# Redesigning an antibody Fv against a DUF1902 protein

The target is a DUF1902 domain-containing protein from Alphaproteobacteria.

Target sequence: MSSYTVHARWDPTSATWWTDGEDIPGLTCQADSFEELVDVIFELGPELLRDNGIEPLGQSVEINVVAERRATACIAA

Starting Fv, numbered sequentially along each of VH and VL: VH: QVQLKQSGPGLVQPGGSLSITCTVSGFSSDDLYDHWVRQSPGKGLEWLGVISSDGSTSYNTPFTSRLSINKDNSKSQVFFKMNSLQSNDTAIYYCARTIRGRRSPLAYWGQGTLVTVSA VL: DIQMTQSPVILSVSPGERVSFSCRASQSLSLYFHWYQQRTNGSPRLLIKYAHFPQSGIPSRFSGSGSGTDFTLSINSVESEDIADYYCQQSRSSPLTFGAGTKLELK

Here is the predicted structure of the unmutated complex.
């Protein structure tokens, strides 16, 4: 069973979570919350894998979603 | 091939009841939501309610007292019943199905059932 | 309830022209936003889901854009078969709500 890791990243400027299609081709979207992005990743990910000819109809796949959020913090003297 | 087929058109007297059966074929998914939407010149497309595969329902607030949605999974049928119809309930009534999630788009639609409430 | 405002009410175009349909939501939809086509005497047909993703079988001339509250459907070269009413719909919150529609007609 094939496994895919989809990276979800936070954009502090727009206050949204996004994925850019590097993990599953064509899966480029953004959402207001991580949970909303995950919902769409799990719904659209398998469909895009099938429609792009990467996985056959009826194939089970594993999709792992990982969140990344970075910030700069200052250690005061 | 996925198809949603609705029972035929209805003529209802004021105060009467409406029953529509939606028969679904061609599906093989477990996470199914069956919605009912009506369309009228005055209100456009109006969501009425939904039943999930486990039988739980949610209705649009104006209809909670007079709307009942039920299903028979063994026959792949969804049943829509609305009571106390008035002339402003004249509309085309649709069943529609989403796959996977409650927030998913309405991907499959029945052919519509024209319901006329006589004056 | 989330209000969906479509504009314009009517679009009149010639075949081959590019057209755009606008829909605005009263609050953020995130990406729970969809476009439907309805031809005369037909049922609504899902065109674009989650703002940008075409439903299977939809011609490539249809595209969607937008996020949050402002969404656009575009047809890059209108064909006669595209004459229909177009509706936007949100699925982020119950009750599900639709726009009032935009009618596409030929000049």
């Amino acid at each position: 069973m094939s496994s895919y890791t989809v990276h979800a990243r936070w954009d502090p400027t727009s206050a949204t979570w996004w994925t850019d299609g590097e993990d599953i081709p064509g899966l480029t979207c953004q959402a207001d919350s991580f949970e909303e992005l995950v919902d769409v990743i799990f719904e659209l990910g398998p469909e895009l894998l099938r429609d792009n000819g990467i996985e056959p109809l009826g194939q089970s796949v594993e999709i792992n979603v990982v969140a990344e959020r970075r910030a700069t913090a200052c250690i005061a003297a | 091939q996925v198809q949603l087929k609705q029972s035929g058109p209805g003529l209802v007297q004021p105060g009467g009841s409406l029953s529509i059966t939606c028969t679904v074929s061609g599906f093989s998914s477990d996470d199914l939501y069956d919605h009912w939407v009506r369309q009228s010149p005055g209100k456009g497309l109006e969501w009425l309610g939904v039943i999930s595969s486990d039988g739980s329902t949610s209705y649009n607030t104006p209809f909670t007292s007079r709307l009942s949605i039920n299903k028979d999974n063994s026959k792949s049928q969804v049943f829509f019943k609305m009571n106390s119809l008035q002339s402003n309930d004249t509309a085309i009534y649709y069943c529609a199905r989403t796959i996977r999630g409650r927030r998913s788009p309405l991907a499959y639609w029945g052919q519509g059932t024209l319901v006329t409430v006589s004056a | 309830d989330i209000q969906m405002t479509q504009s314009p009410v009517i679009l009149s175009v010639s075949p081959g022209e590019r057209v755009s349909f606008s829909c605005r939501a009263s609050q953020s939809l995130s990406l729970y936003f969809h476009w439907y086509q309805q031809r005369t005497n037909g049922s609504p047909r899902l065109l674009i889901k989650y703002a940008h993703f075409p439903q299977s079988g939809i011609p490539s001339r249809f595209s969607g854009s937008g996020s949050g509250t402002d969404f656009t459907l575009s047809i890059n070269s209108v064909e006669s078969e595209d004459i229909a009413d177009y509706y936007c719909q949100q699925s982020r919150s119950s009750p599900l709500t639709f726009g009032a529609g935009t009618k596409l007609e030929l000049k």

All structures and binding effects here come from computation, not measurement.

## Design 1

Pairing VH p.Arg103Ile with VL p.Ser30Arg sharply reduces predicted binding. In the starting Fv, VH Arg103 in CDR-H3 forms a salt bridge with target Glu36, while VL Ser30 in CDR-L1 hydrogen-bonds to that glutamate and the backbone of target Asp32. The variant cannot be placed reliably, but isoleucine lacks the charge, and arginine may crowd the serine's site.

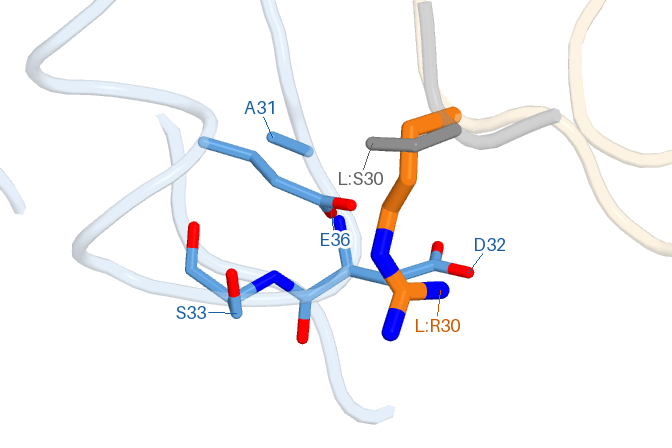
VL p.Ser30Arg overlaid on the earlier pose, with the old side chain gray, the new one orange and target residues, including Asp32 and Glu36, blue. Only one of the repeated predictions is pictured each time, with dashes for its possible hydrogen bonds; the text counts only contacts that most of the models share.

## Design 2

VH p.Ile99Leu, VL p.Ser30Tyr and VL p.Leu31Gly together rank far worse than the running best, still the starting Fv. VH Ile99 only grazes target Glu43, whereas VL Leu31 rests against target Cys29, Ala31 and Val40. No dependable complex emerges; glycine would presumably leave that hydrophobic patch uncovered.

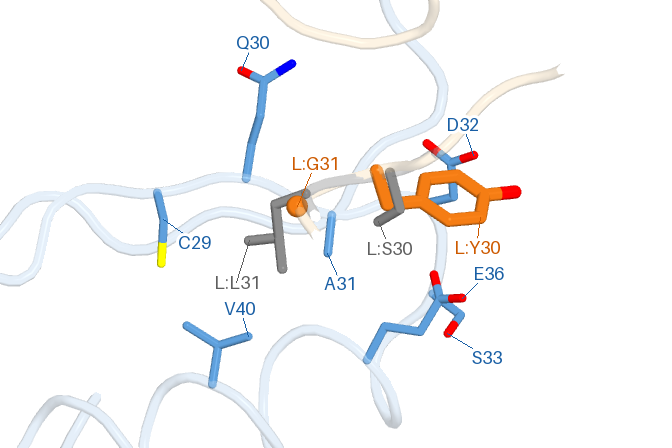
VL p.Ser30Tyr and p.Leu31Gly overlaid on the earlier pose near target Cys29, Asp32 and Val40.

## Design 3

With VH p.Pro105Tyr, VL p.Ser30Arg and VL p.Arg92His, predicted affinity falls steeply. VH Pro105 is peripheral, but VL Arg92 in CDR-L3 makes salt bridges with target Asp32 and Glu36. Shorter, mostly neutral histidine probably cannot replace it, though the new contacts are uncertain.

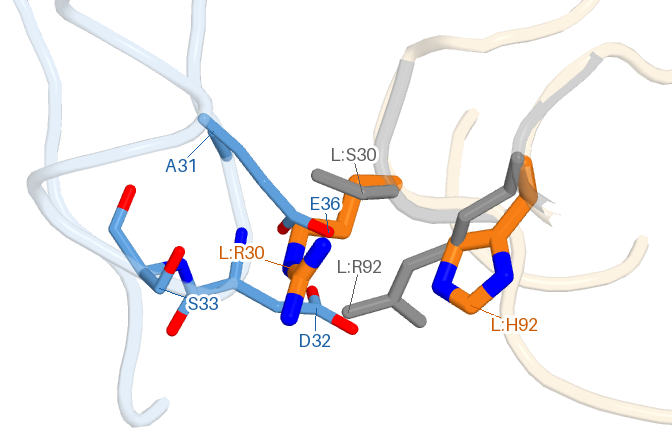
VL p.Ser30Arg and p.Arg92His superimposed on the earlier pose beside target Asp32 and Glu36.

## Design 4

The combination of VH p.Arg100Ser, VH p.Arg103Gln and VL p.Lys49Arg underperforms in silico. VH Ser100 settles against target Glu43, but VH Gln103 loses the salt bridge to target Glu36. In the framework, VL Arg49 keeps lysine's bridge to target Glu47 while losing its contact with target Leu44. The hydrogen bond from VL Tyr32 to target Asp39 also disappears. These losses seem to outweigh the gain.

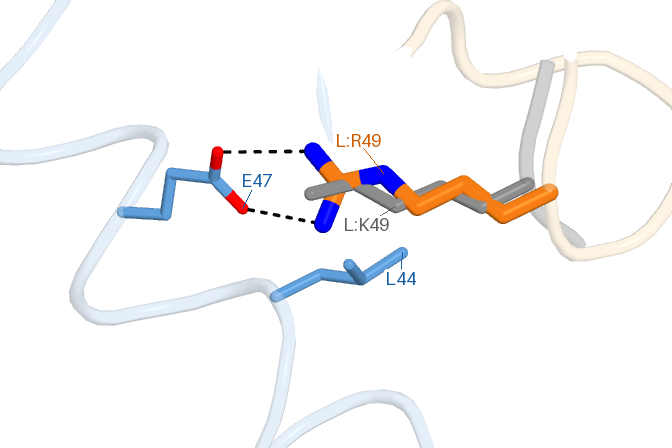
VL p.Lys49Arg with target Leu44 and Glu47.

## Design 5

VH p.Arg103Tyr, VL p.Lys49Arg and VL p.Arg92Tyr are predicted to weaken binding greatly. Both arginines that paired with target Glu36 become uncharged aromatics. That probably suits this acidic surface poorly, although there is no trustworthy pose to inspect.

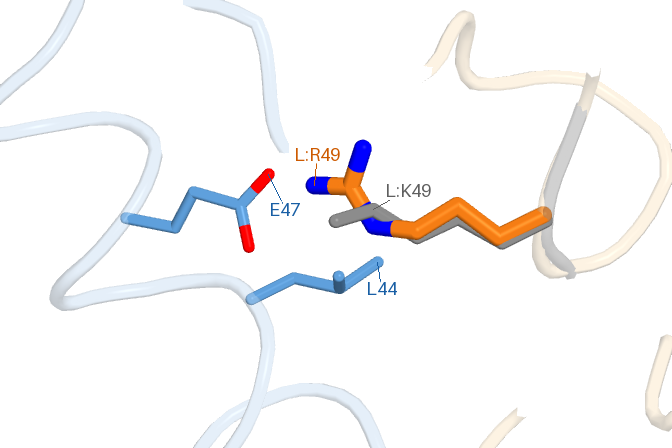
VL p.Lys49Arg overlaid on the earlier pose near target Leu44 and Glu47.

## Design 6

In VL, p.Tyr32His, p.Phe53Tyr and p.Arg92Lys jointly rank far worse. VL Tyr32 had touched target Glu36 and Asp39, and VL Phe53 in CDR-L2 lay against target Cys29 and Leu44. The swaps look conservative, yet the binding mode becomes uncertain. An added hydroxyl may disfavor the nonpolar patch, and histidine and lysine may not reach their predecessors' partners.

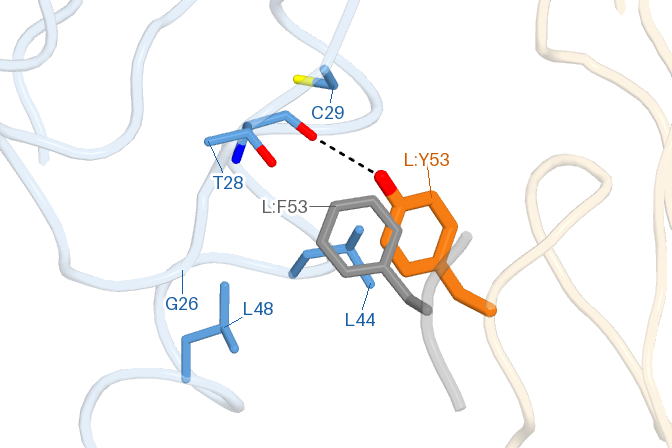
VL p.Phe53Tyr with target Cys29, Leu44 and Leu48.

## Design 7

Combining VH p.Arg103Tyr, VL p.Ser30Asn and VL p.Lys49Asn greatly reduces predicted binding. The complex is unresolved, but neutral replacements cannot preserve the salt bridges from VH Arg103 to target Glu36 and from VL Lys49 to target Glu47.

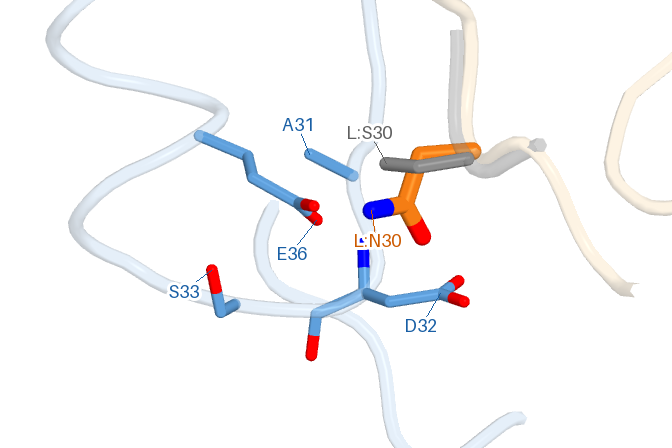
VL p.Ser30Asn superimposed on the earlier pose beside target Asp32 and Glu36.

## Design 8

VL p.Ser30Asn with VL p.Lys49Glu underperforms badly in silico. Glutamate would put a negative charge opposite target Glu47, and asparagine may disturb the serine's hydrogen bonds. Without a reliable structure, both explanations remain inferences.

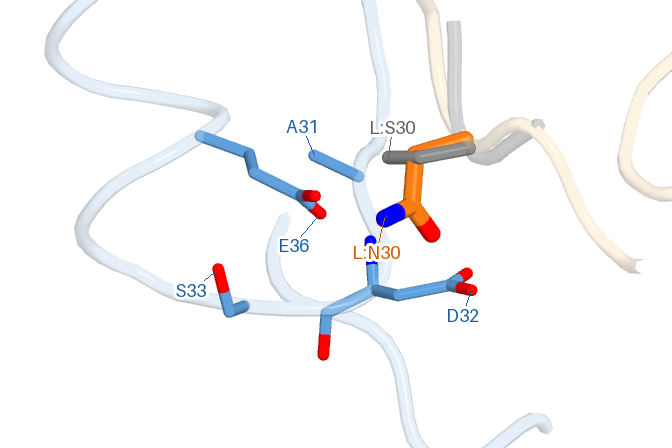
VL p.Ser30Asn overlaid on the earlier pose among target Ala31, Asp32, Ser33 and Glu36.

## Design 9

After VL p.Ser30Trp, p.Leu31Trp and p.Arg92Asn, predicted affinity falls sharply. Adjacent tryptophans may be too bulky where CDR-L1 meets target Ala31 and Asp32, and asparagine lacks the charge of VL Arg92. The Fv finds no convincing placement.

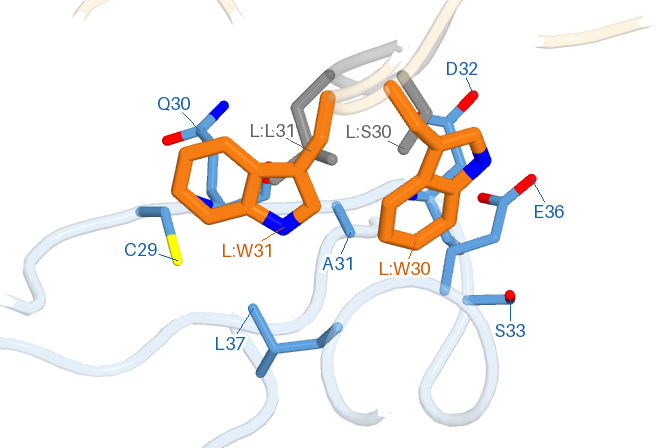
VL p.Leu31Trp and p.Ser30Trp overlaid on the earlier pose near target Ala31, Asp32 and Glu36.

## Design 10

VL p.Ser30Gly, p.Tyr50Pro and p.Phe53Tyr together rank far worse. VL Tyr50 in CDR-L2 had covered Val40, Glu43 and Leu44 on the target's helical face and hydrogen-bonded to that glutamate. The new arrangement is unclear, but proline offers neither an aromatic surface nor a hydroxyl, and glycine discards the serine's hydroxyl too.

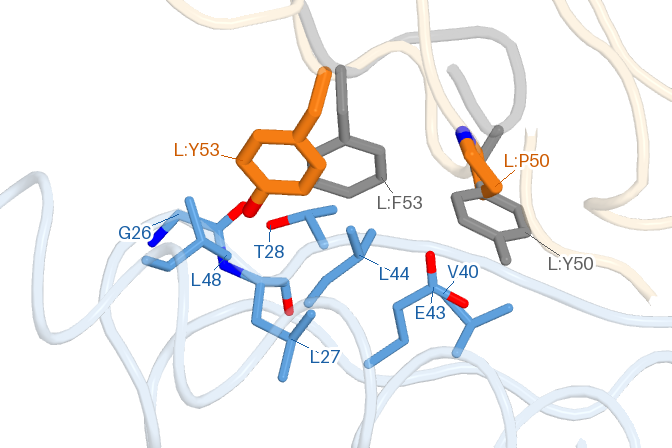
VL p.Phe53Tyr and p.Tyr50Pro superimposed on the earlier pose beside target Val40, Glu43 and Leu44.

## Design 11

With VH p.Ser104Thr, VL p.Ser30Leu and VL p.Phe53Ile, predicted binding is much reduced. Threonine could in principle keep the hydrogen bond from VH Ser104 to target Glu43, but leucine's side chain cannot hydrogen-bond, and isoleucine may fit target Cys29 and Leu44 less well than a flat ring. The model is too uncertain to separate these possibilities.

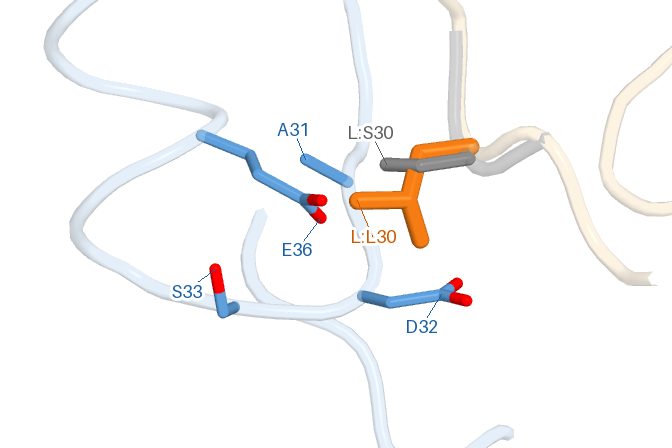
VL p.Ser30Leu overlaid on the earlier pose near target Asp32 and Glu36.

## Design 12

VL p.Phe33Leu with VL p.His52Asn outperforms the starting Fv in silico. Neither original residue steadily touched the target. VL Asn52 in CDR-L2 now hydrogen-bonds to the backbone of Thr28 in a target strand, while VL Leu33 stays out of contact and VL Tyr32 loses its bond to target Asp39. The gain could reflect the new bond or an indirect adjustment of CDR-L1. Both swaps carry forward in the new running best.

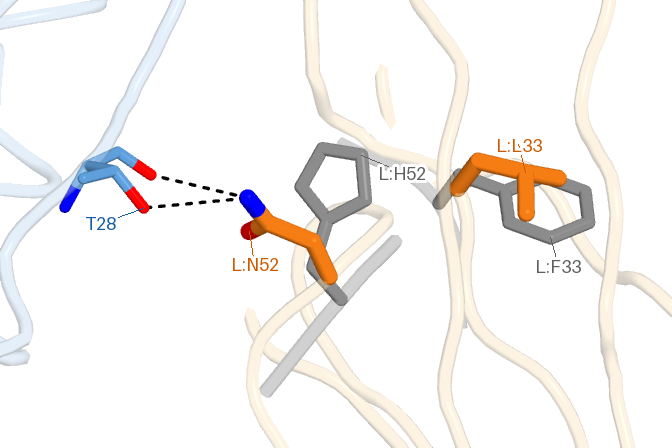
VL p.His52Asn and p.Phe33Leu with target Thr28.

## Design 13

Adding VL p.Leu31Met, p.Tyr32Asp and p.Tyr50Ser is predicted to weaken binding severely. VL Leu31 had fitted against target Ala31 and Val40, which methionine may match less well. Aspartate would face target Glu36, and serine would leave much of the helical face bare. These are plausible costs, as no firm pose is obtained.

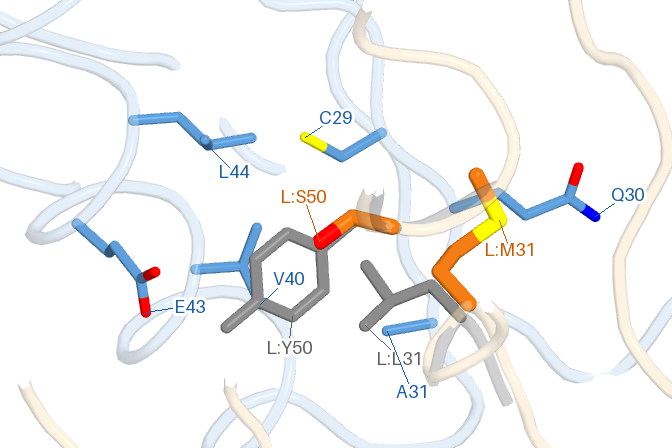
VL p.Tyr50Ser and p.Leu31Met overlaid on the earlier pose near target Ala31, Val40 and Glu43.

## Design 14

With VH p.Ser28Leu, VL p.Ala51Ile and VL p.Asn52His, predicted affinity rises. The restored VL His52 keeps the backbone hydrogen bond to target Thr28, which it lacked in the starting Fv. Neither VH Leu28 in CDR-H1 nor VL Ile51 in CDR-L2 makes lasting target contact, so the contacts do not explain the gain; isoleucine might help position its loop. This design becomes the running best.

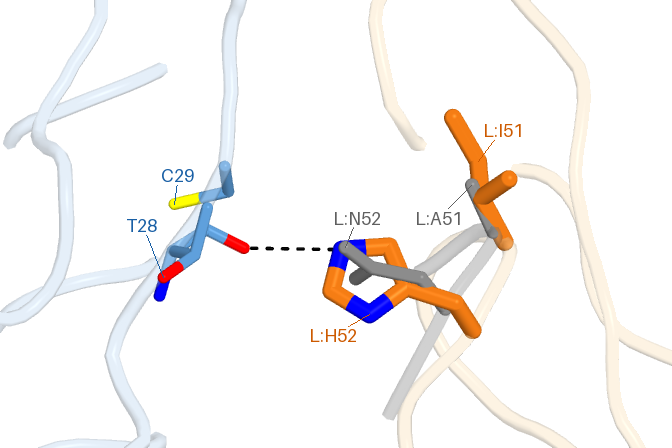
VL p.Asn52His and p.Ala51Ile with target Thr28 and Cys29.

## Design 15

VL p.Pro54Leu and VL p.Ser94Thr leave predicted binding essentially unchanged. These CDR-L2 and CDR-L3 positions do not consistently engage the target before or after, which may explain their tolerance. Neither swap is kept.

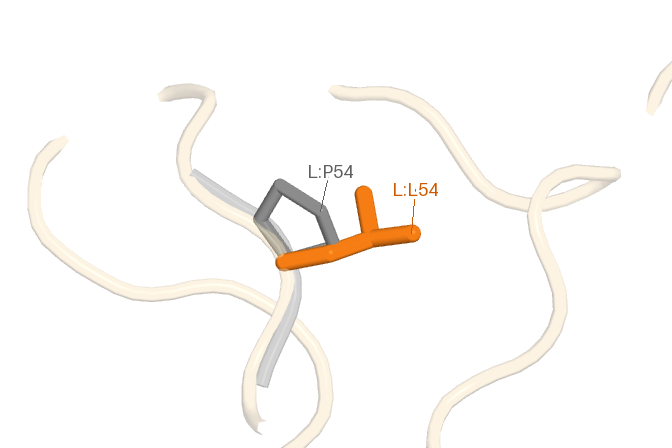
VL p.Pro54Leu, with no target residue near enough to draw.

## Design 16

VH p.Gly101Leu plus VL p.His52Asn ranks worse than the running best. VH Leu101 in CDR-H3 gains contact with target Asp39, but VL Asn52 merely brushes target Thr28. Losing that hydrogen bond may be the cost. Asparagine made the bond in Design 12, so its value seems to depend on the surrounding sequence.

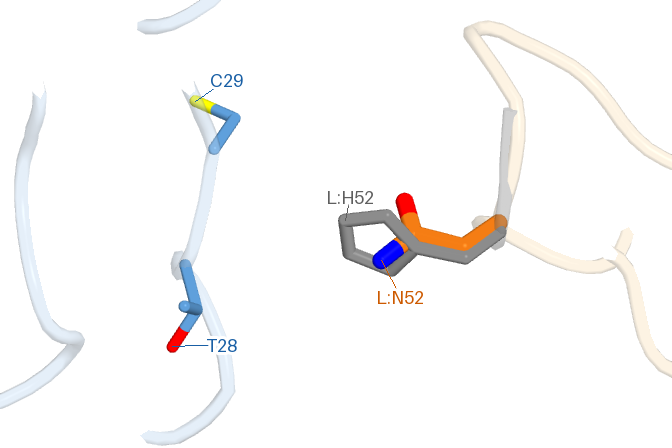
VL p.His52Asn with target Thr28 and Cys29.

## Design 17

When VH p.Gly101Leu accompanies VL p.Leu29Ala, predicted affinity holds about level. VH Leu101 lies against target Asp39 and Glu43, while VL position 29 has no stable target contact in either form. A nonpolar side chain probably gains little from acidic neighbors. The running best stays in place.

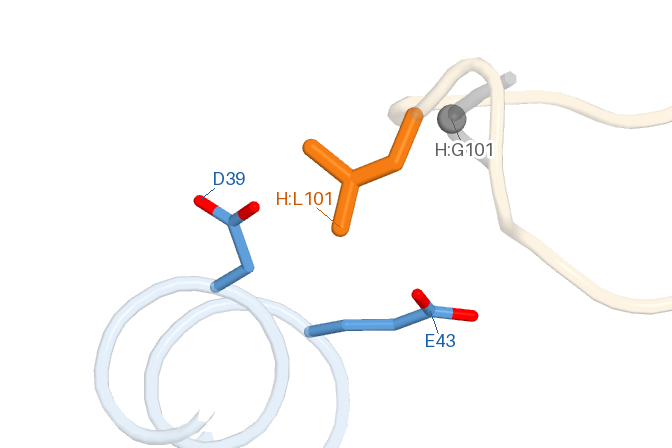
VH p.Gly101Leu with target Asp39 and Glu43.

## What this target wants from a binder

Design 14 is the overall best and ranks better than the start. Its net swaps are VH p.Ser28Leu, VL p.Phe33Leu and VL p.Ala51Ile.

Final sequence: VH: QVQLKQSGPGLVQPGGSLSITCTVSGFLSDDLYDHWVRQSPGKGLEWLGVISSDGSTSYNTPFTSRLSINKDNSKSQVFFKMNSLQSNDTAIYYCARTIRGRRSPLAYWGQGTLVTVSA VL: DIQMTQSPVILSVSPGERVSFSCRASQSLSLYLHWYQQRTNGSPRLLIKYIHFPQSGIPSRFSGSGSGTDFTLSINSVESEDIADYYCQQSRSSPLTFGAGTKLELK

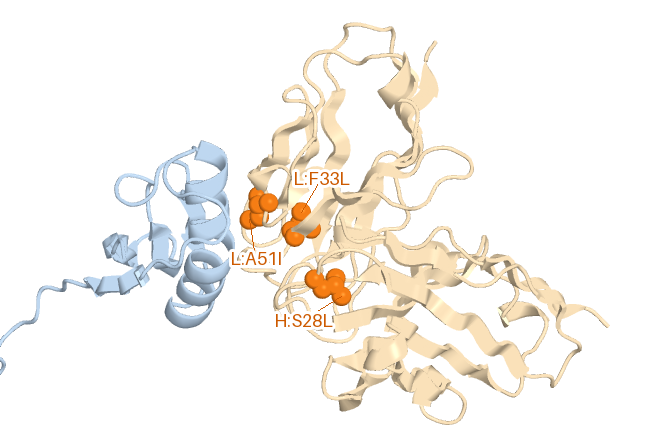
The whole final complex, with the target pale blue, the binder pale orange and side chains that differ from the start as orange spheres.

The predictions favor positive charges facing the target's acidic residues: VH Arg103 for target Glu35, Glu36 and Asp39, VL Arg92 for target Asp32 and Glu36, and VL Lys49 for target Glu47. They also favor nonpolar and aromatic cover, with VL Leu31, Tyr50 and Phe53 over the patch around target Cys29, Val40 and Leu44, and VL Tyr32 against target Glu36.

Small hydroxyl side chains supply modelled hydrogen bonds, from VL Ser28 and Ser30 around target Asp32 and from VH Ser104 to target Glu43. At VL position 52, a polar side chain that reaches the backbone of target Thr28 appears useful.

The predictions argue against removing the positive charges, adding acids opposite target acids, or stripping the hydrophobic cover. Every design replacing VL Ser30 ranks far worse, although each carries other swaps too. The predicted gains come from keeping the central contact residues and varying positions outside that core.